The target is a PUB domain-containing protein from Chlamydomonadales.

Target sequence: MGYGGYVSAKLPPAKPSEVEAAVQAVKSMEAVEMIHKLVYNCAVQPKEDKYRKVRLANPKVKAILGDTPGAVDAMTALGWSLEEADGEPVLVVPAGKFLNMQQVRVVEAARDKLAKELKDAQRHNNASSLLA

Starting nanobody binder, numbered sequentially along the chain: QVKLEESGGGLVQAGGSLRLSCAASGRSISTYDVGWFRQTPGKERELVAAISSDGDYIHYADSVKGRFTISRDNAKSTVYLQMNSLKPEDTAVYYCAATDDIYGPNYWGPGTQVTVSS

Folding the sequences together gives this model.
Amino acid sequence: MGYGGYVSAKLPPAKPSEVEAAVQAVKSMEAVEMIHKLVYNCAVQPKEDKYRKVRLANPKVKAILGDTPGAVDAMTALGWSLEEADGEPVLVVPAGKFLNMQQVRVVEAARDKLAKELKDAQRHNNASSLLA
Amino acid sequence: QVKLEESGGGLVQAGGSLRLSCAASGRSISTYDVGWFRQTPGKERELVAAISSDGDYIHYADSVKGRFTISRDNAKSTVYLQMNSLKPEDTAVYYCAATDDIYGPNYWGPGTQVTVSS
């Protein structure tokens, strides 16, 4: 039984609450959506090596992940390792490690939680605007 | 492959302005996300500003917010960095980088020197 093609036959990975907390610490919707895309592509196509490496010198990746507080830490909690290749920082899923739909669902839950937080903040701002 | 060339660098007094251009050839810039990076000797390249291919997403480093403006003109296959209120700490080689695939390589220009005198 598995999601995304490959699932470890061994013990479950790291405790979900620690991974969940790391992803929930990311307070940029843009960053959470990029994390979702990166994790999803890696999980559903586990044999495609290109999805196992994310270059932090890519301008969009740098702006959205590299420069967003907590985003690189969230990626490492989800199973990526921060390394260096050819003089650039990269996030790599190590050989022998595979992501699956469990990581994807953790990110989706964090995205939904953040979306609710942003909607609640918008209602507060609208109420304040009416009083001004 | 897309080939990039920066221009518009030079020497300017603090408080002055420069406009950098990143011209693309070989392929149109229109499908590329583009970033401006800068580098001083002994330091890693730092992202200064980025603009998505459709122009809807723009990012600035905190150190340049309110002073620099990135824009694109796809008809001229060019991305610009307008640099106002320049400071000596803005002195660096400025590189443009483009990518059309988050998983693919950056294509870099050769860089242009910006020197801001006090």

Every structure here is computed, and every verdict on binding is a prediction from a modelled interface, not a measurement.

Say we engineer P105E into the binder's CDR3. The starting design, our parent sequence, has no reliable pose, so its contacts are unknown. Is the prediction a gain, a loss or no real change in binding?

Result: A loss. Trading rigid proline for charged glutamate leaves the pose uncertain, and the parent sequence stays.

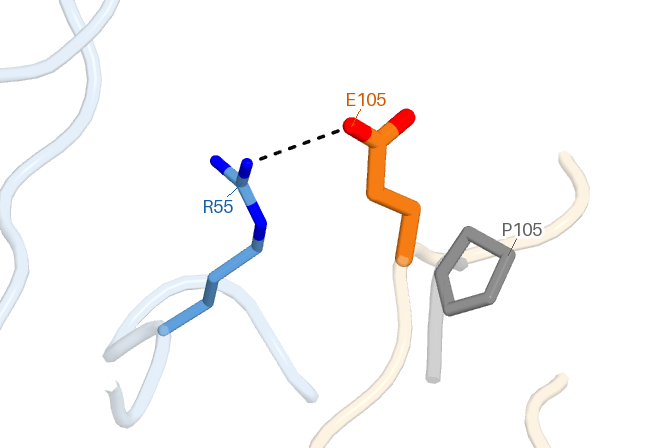
P105E near target R55, with the old side chain gray, the new one orange and target residues blue. In every panel, a dashed line is a polar contact in that particular model; a bond that most other predictions lack is treated as absent in the text.

Do I102P and P105F, both in CDR3, give the target a stronger predicted partner than the parent sequence?

Result: No, a weaker one. The pair relocates a proline and adds an aromatic ring, but no dependable pose emerges to explain the decline.

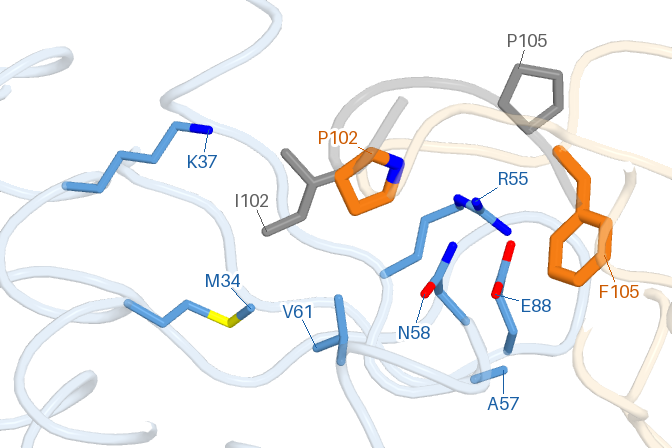
I102P and P105F with target M34, K37, R55 and V61.

In the model, do H59T in CDR2 and I102H in CDR3 tighten or loosen the complex?

Result: They loosen it. Both new side chains are polar, but with the binder still unplaced, neither can be blamed.

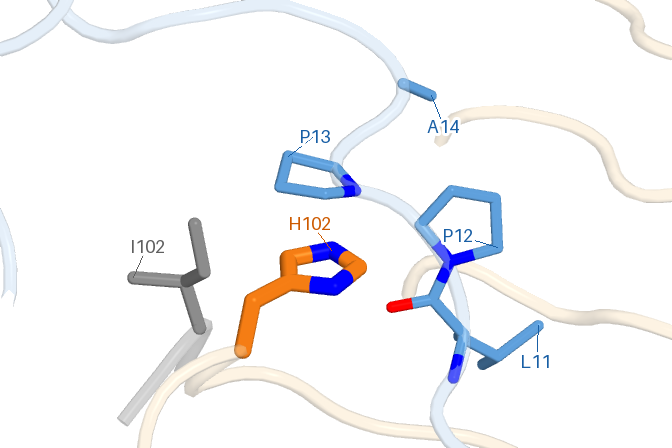
I102H with target L11, P12, P13 and A14, the old binder overlaid on the new pose.

Are I102K and Y103D, which put opposite charges side by side in CDR3, predicted to help or hurt binding?

Result: They hurt. Losing two hydrophobic side chains may cost packing, though there is no trustworthy pose to confirm it.

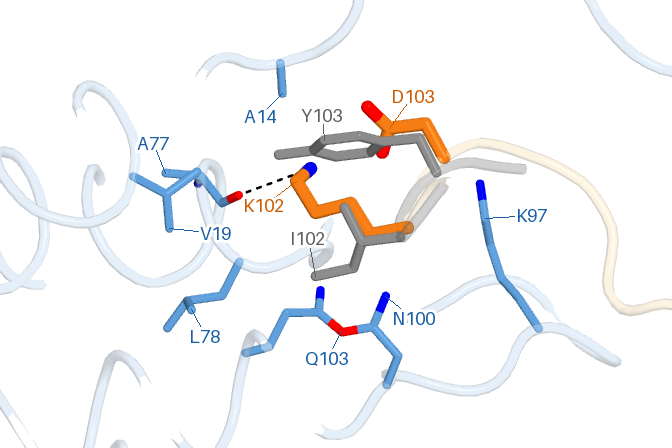
I102K and Y103D, overlaid, with target A77, L78, K97 and N100.

What is the expected affinity change for G35N in CDR1 together with D101P in CDR3?

Result: A decrease. Both mutations restrict the backbone, but the pose remains unresolved and the cause unknown.

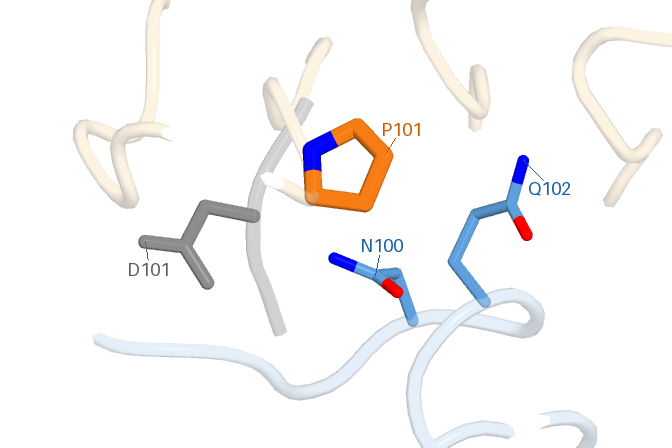
D101P, overlaid, with target N100 and Q102.

Suppose we make G104F, giving a flexible CDR3 position a large ring. Does the model predict a gain or a loss?

Result: A loss. The loop may have little room here, though no credible pose shows a clash.

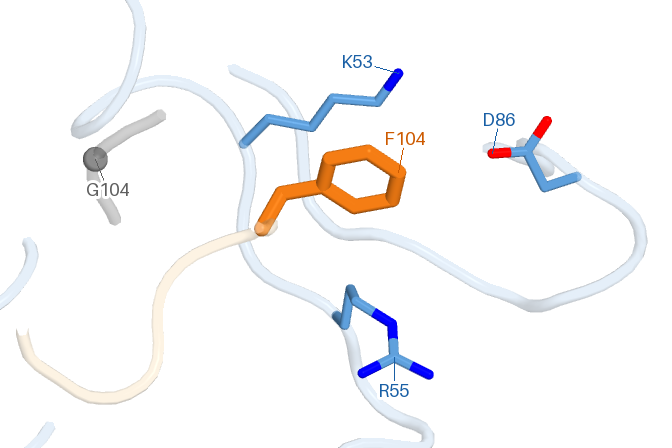
G104F, overlaid, with target K53, R55 and D86.

Would Y57Q in CDR2, with T99S in CDR3, make a stronger predicted partner?

Result: No, a weaker one. The binder gives up an aromatic ring and a methyl group, and still finds no definite placement.

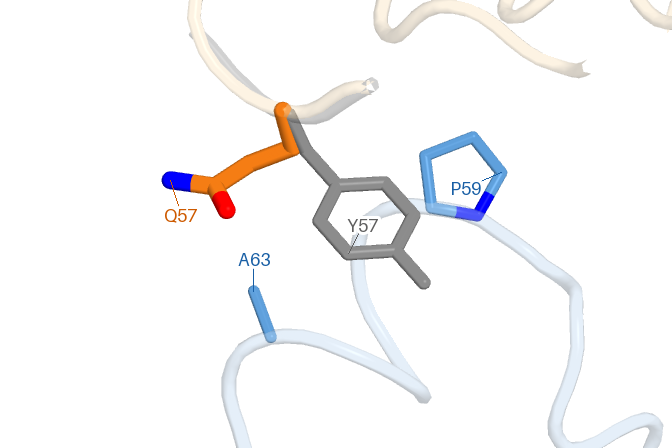
Y57Q, overlaid, with target P59 and A63.

Does the modelled complex tighten or loosen when G35W in CDR1 accompanies P105E in CDR3?

Result: It loosens. P105E also lost ground alone, and tryptophan does not rescue it or settle the pose. The starting design remains the parent sequence.

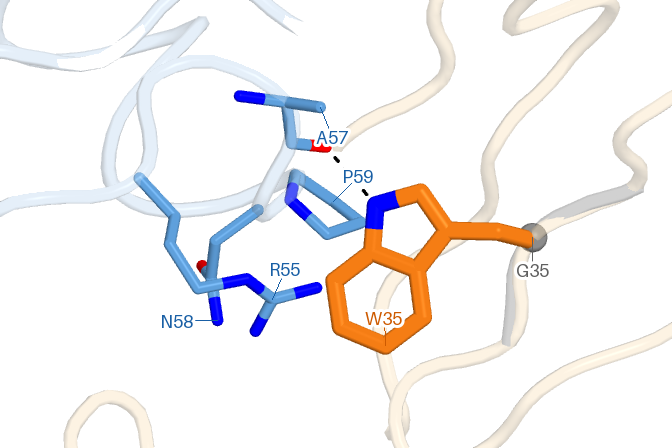
G35W, overlaid, with target R55, A57, N58 and P59.

Should we expect Y57F, which removes one hydroxyl from CDR2, to help or hurt binding?

Result: It helps greatly, and a well-defined pose appears. Binder F57 rests against the target's helical residues E30, K60, A63 and I64. Alanine, isoleucine and the carbon stems of the charged residues offer a nonpolar surface, where tyrosine's hydroxyl was probably costly to bury. This becomes the parent sequence.

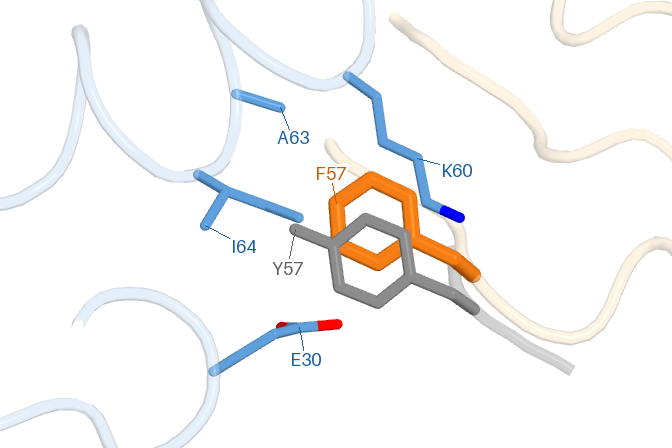
Y57F with target E30, K60, A63 and I64.

In CDR3, binder N106 hydrogen-bonds to the backbone of target A57. What affinity change do we expect from N106Q?

Result: A large decrease, and the pose becomes uncertain. Glutamine keeps the amide but adds a carbon, which may spoil the bond's geometry.

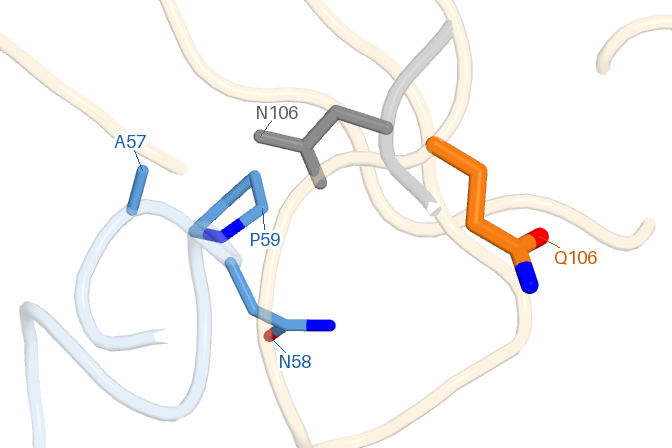
N106Q with target A57, N58 and P59, the variant overlaid on the earlier pose.

Say we combine I29L, at a CDR1 position with no lasting target contact, and N106D, at that same hydrogen-bonding asparagine. Predicted gain or loss?

Result: A large loss, with no clear pose. Aspartate has asparagine's length but cannot donate a hydrogen bond. Both replacements suggest a need for a short, neutral amide, although I29L may contribute here.

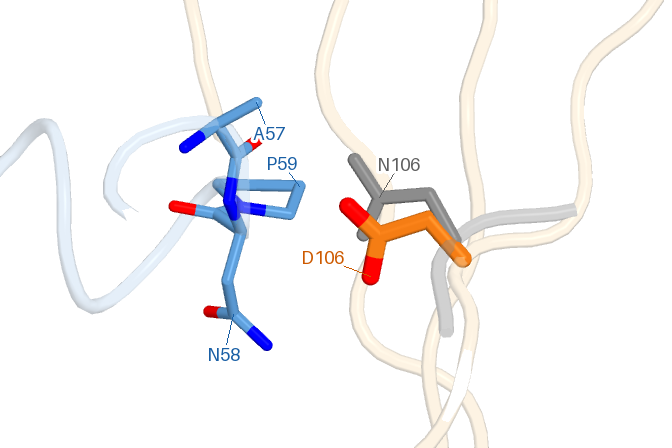
N106D, overlaid, with target A57, N58 and P59.

Binder I102 lies against target M34 and V61, while binder Y103 contacts target L38 and Y51 and hydrogen-bonds to N41. Do I102F and Y103L make a stronger predicted partner?

Result: No, a far weaker one, without a stable placement. Leucine lacks tyrosine's ring and hydroxyl, and phenylalanine may crowd its site, but we cannot separate the effects.

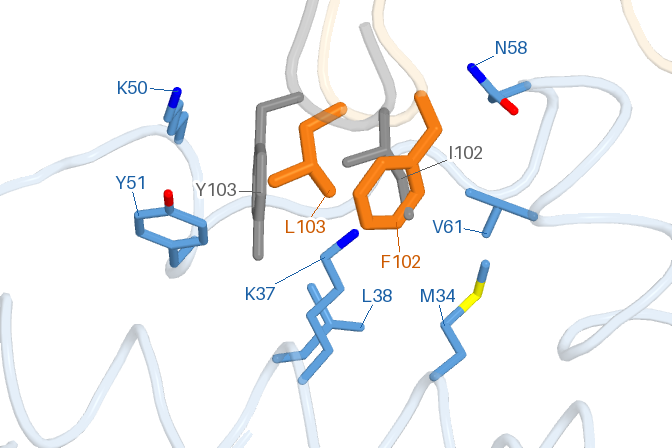
I102F and Y103L with target M34, L38, Y51 and V61.

Now pair Y103I, at that same tyrosine, with G104W, where the binder's glycine only grazes target R55. Does the modelled complex tighten or loosen?

Result: It loosens sharply and loses its defined pose. Isoleucine cannot reproduce the bond to target N41, and tryptophan may be too bulky, as phenylalanine may have been at 104.

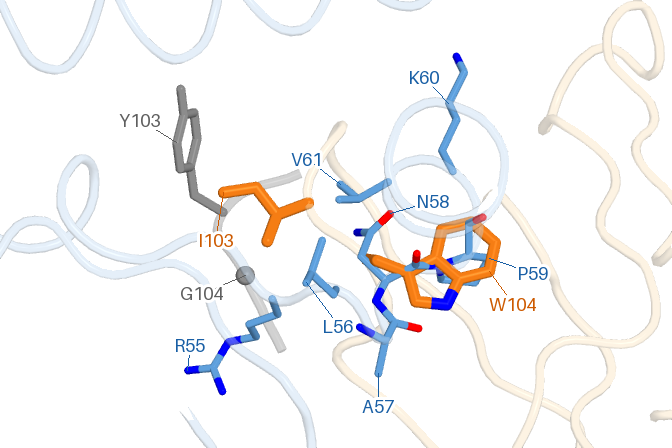
Y103I and G104W, overlaid, with target R55, A57, N58 and V61.

Binder D101 in CDR3 just brushes target N58. Is D101E predicted to help or hurt when combined with Y103L, at the tyrosine touching target L38, N41 and Y51?

Result: The pair hurts badly, leaving no reliable pose. Every variant lacking Y103 has fared worse, which suggests it is an anchor, though it is never mutated alone.

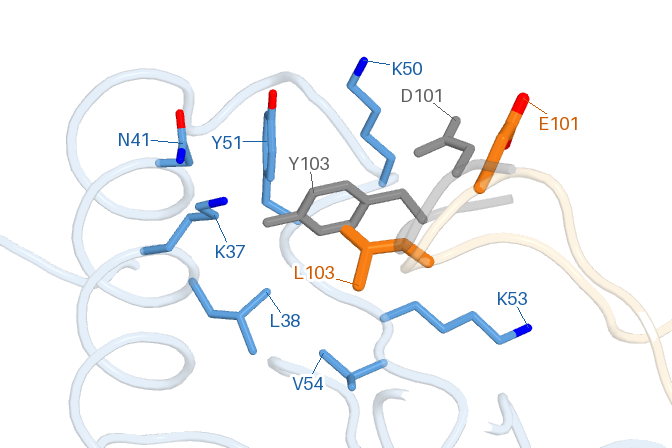
D101E and Y103L with target K37, L38, N41 and Y51.

Binder G35 makes glancing contact with target P59, as binder D101 does with target N58. What affinity change is expected for G35A with D101V?

Result: A large decrease, and the pose is again in doubt. Such light contacts do not explain it, so these residues may instead support the binder's loop shapes.

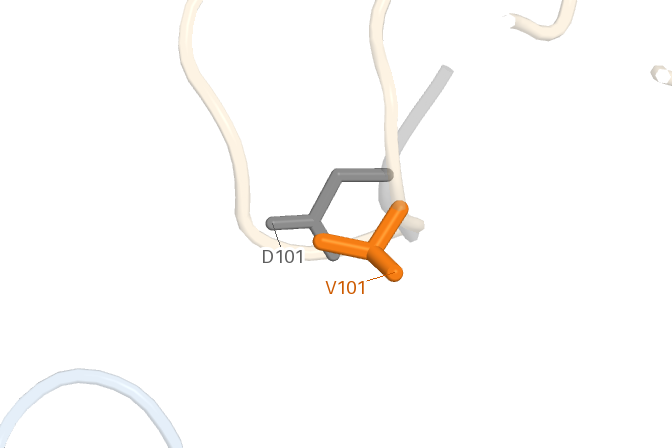
D101V, with no target residue close enough to be drawn.

Say we introduce F57I, replacing the binder ring that meets target E30, K60, A63 and I64. Does the model give a gain or a loss?

Result: A large loss, with no convincing pose. Hydrophobicity alone seems insufficient: branched isoleucine probably cannot cover the surface as a flat ring does. The Y57F design remains the parent sequence.

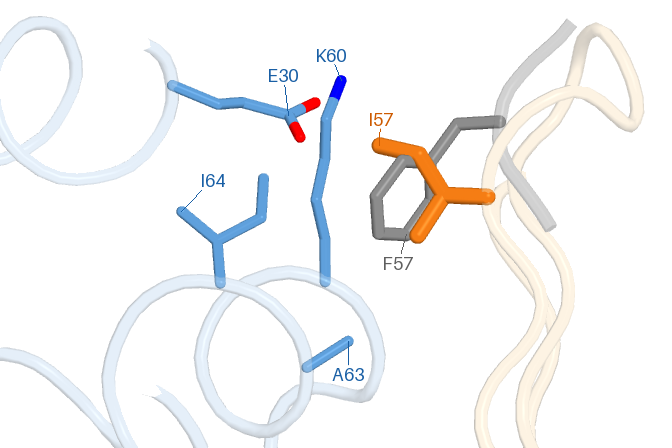
F57I with target E30, K60, A63 and I64.

Binder D33 in CDR1 lightly touches target K60, and binder A97 at the base of CDR3 lightly touches target P59. Do D33M and A97V make a stronger predicted partner?

Result: Yes, a stronger one, and both are carried forward. M33 presses against target P59 and K60, and V97 against P59, so fuller nonpolar coverage of the proline may be the reason.

Other contacts shift too. Binder F37 moves from target P59 to K62, the binder's D101 backbone hydrogen-bonds to target N58, and binder N106 gains a bond to target E88. Binder H59 loses its packing and hydrogen bond with target D67.

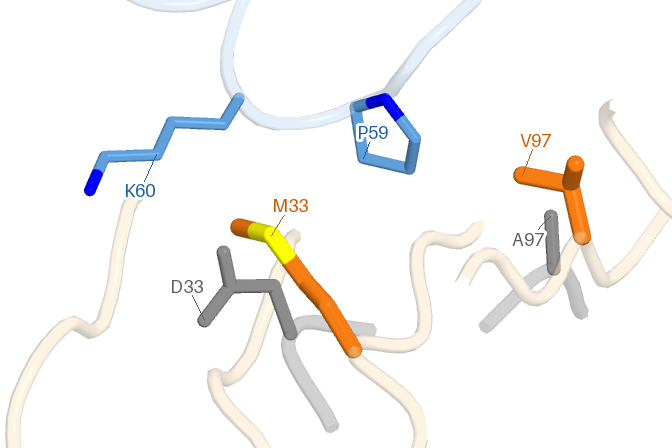
D33M and A97V with target P59 and K60.

Binder M33 now covers target P59 and K60, and the binder's G104 backbone hydrogen-bonds to target R55. In the model, do the reversion M33D and the mutation G104S tighten or loosen the complex?

Result: They tighten it, and both are kept. D33 again only skims target K60, while binder F57 and I102 pick up packing against that lysine. S104 retains the backbone bond to target R55, and a small serine may steady the loop without the bulk of a ring. Neither mutation is isolated, but methionine at 33 is evidently dispensable.

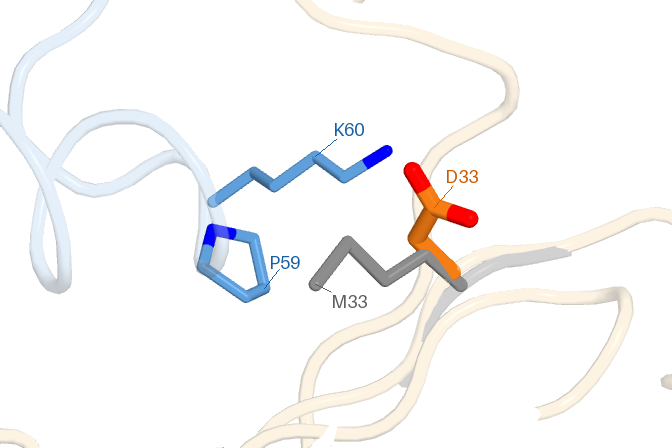
M33D with target P59 and K60.

The best design overall carries Y57F, A97V and G104S. It has a confidently modelled interface and is predicted to bind far better than the starting design.

Final sequence: QVKLEESGGGLVQAGGSLRLSCAASGRSISTYDVGWFRQTPGKERELVAAISSDGDFIHYADSVKGRFTISRDNAKSTVYLQMNSLKPEDTAVYYCVATDDIYSPNYWGPGTQVTVSS

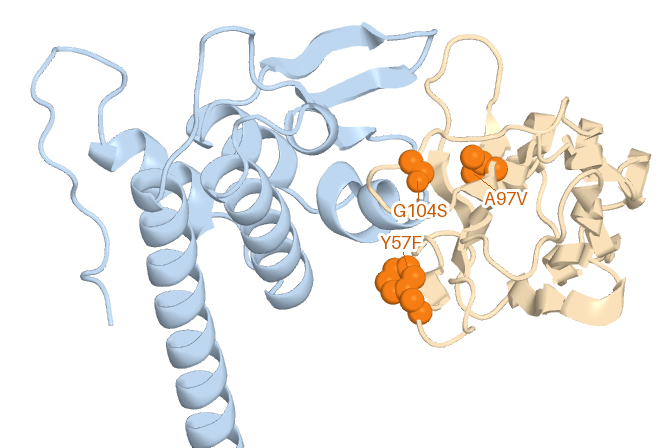
The final complex, with the target pale blue, the binder pale orange and side chains that differ from the start as orange spheres.

What does this target want from a binder? The predictions favor an aromatic ring without a hydroxyl at binder position 57, set against target K60, A63 and I64. In CDR3, they favor valine at 97 against target P59, isoleucine at 102 against target K37, K60 and V61, and tyrosine at 103, which packs with target L38 and Y51 and hydrogen-bonds to N41. A small residue suits 104, where the backbone joins that of 103 in bonding to target R55. Binder D101 bonds through its backbone to target N58, and asparagine at 106 supplies a short hydrogen-bond donor for target E88.

Other binder residues complete the surface: H59 meets target A63, framework F37 and L47 cover target A57, K62 and A63 between them, and framework W108 contacts target A57 and bonds to E88.

The predictions argue against tyrosine or isoleucine at 57, large rings at 104, and a longer or acidic side chain at 106. On the less direct evidence of paired mutations, they also favor leaving binder G35, D101, I102 and Y103 alone.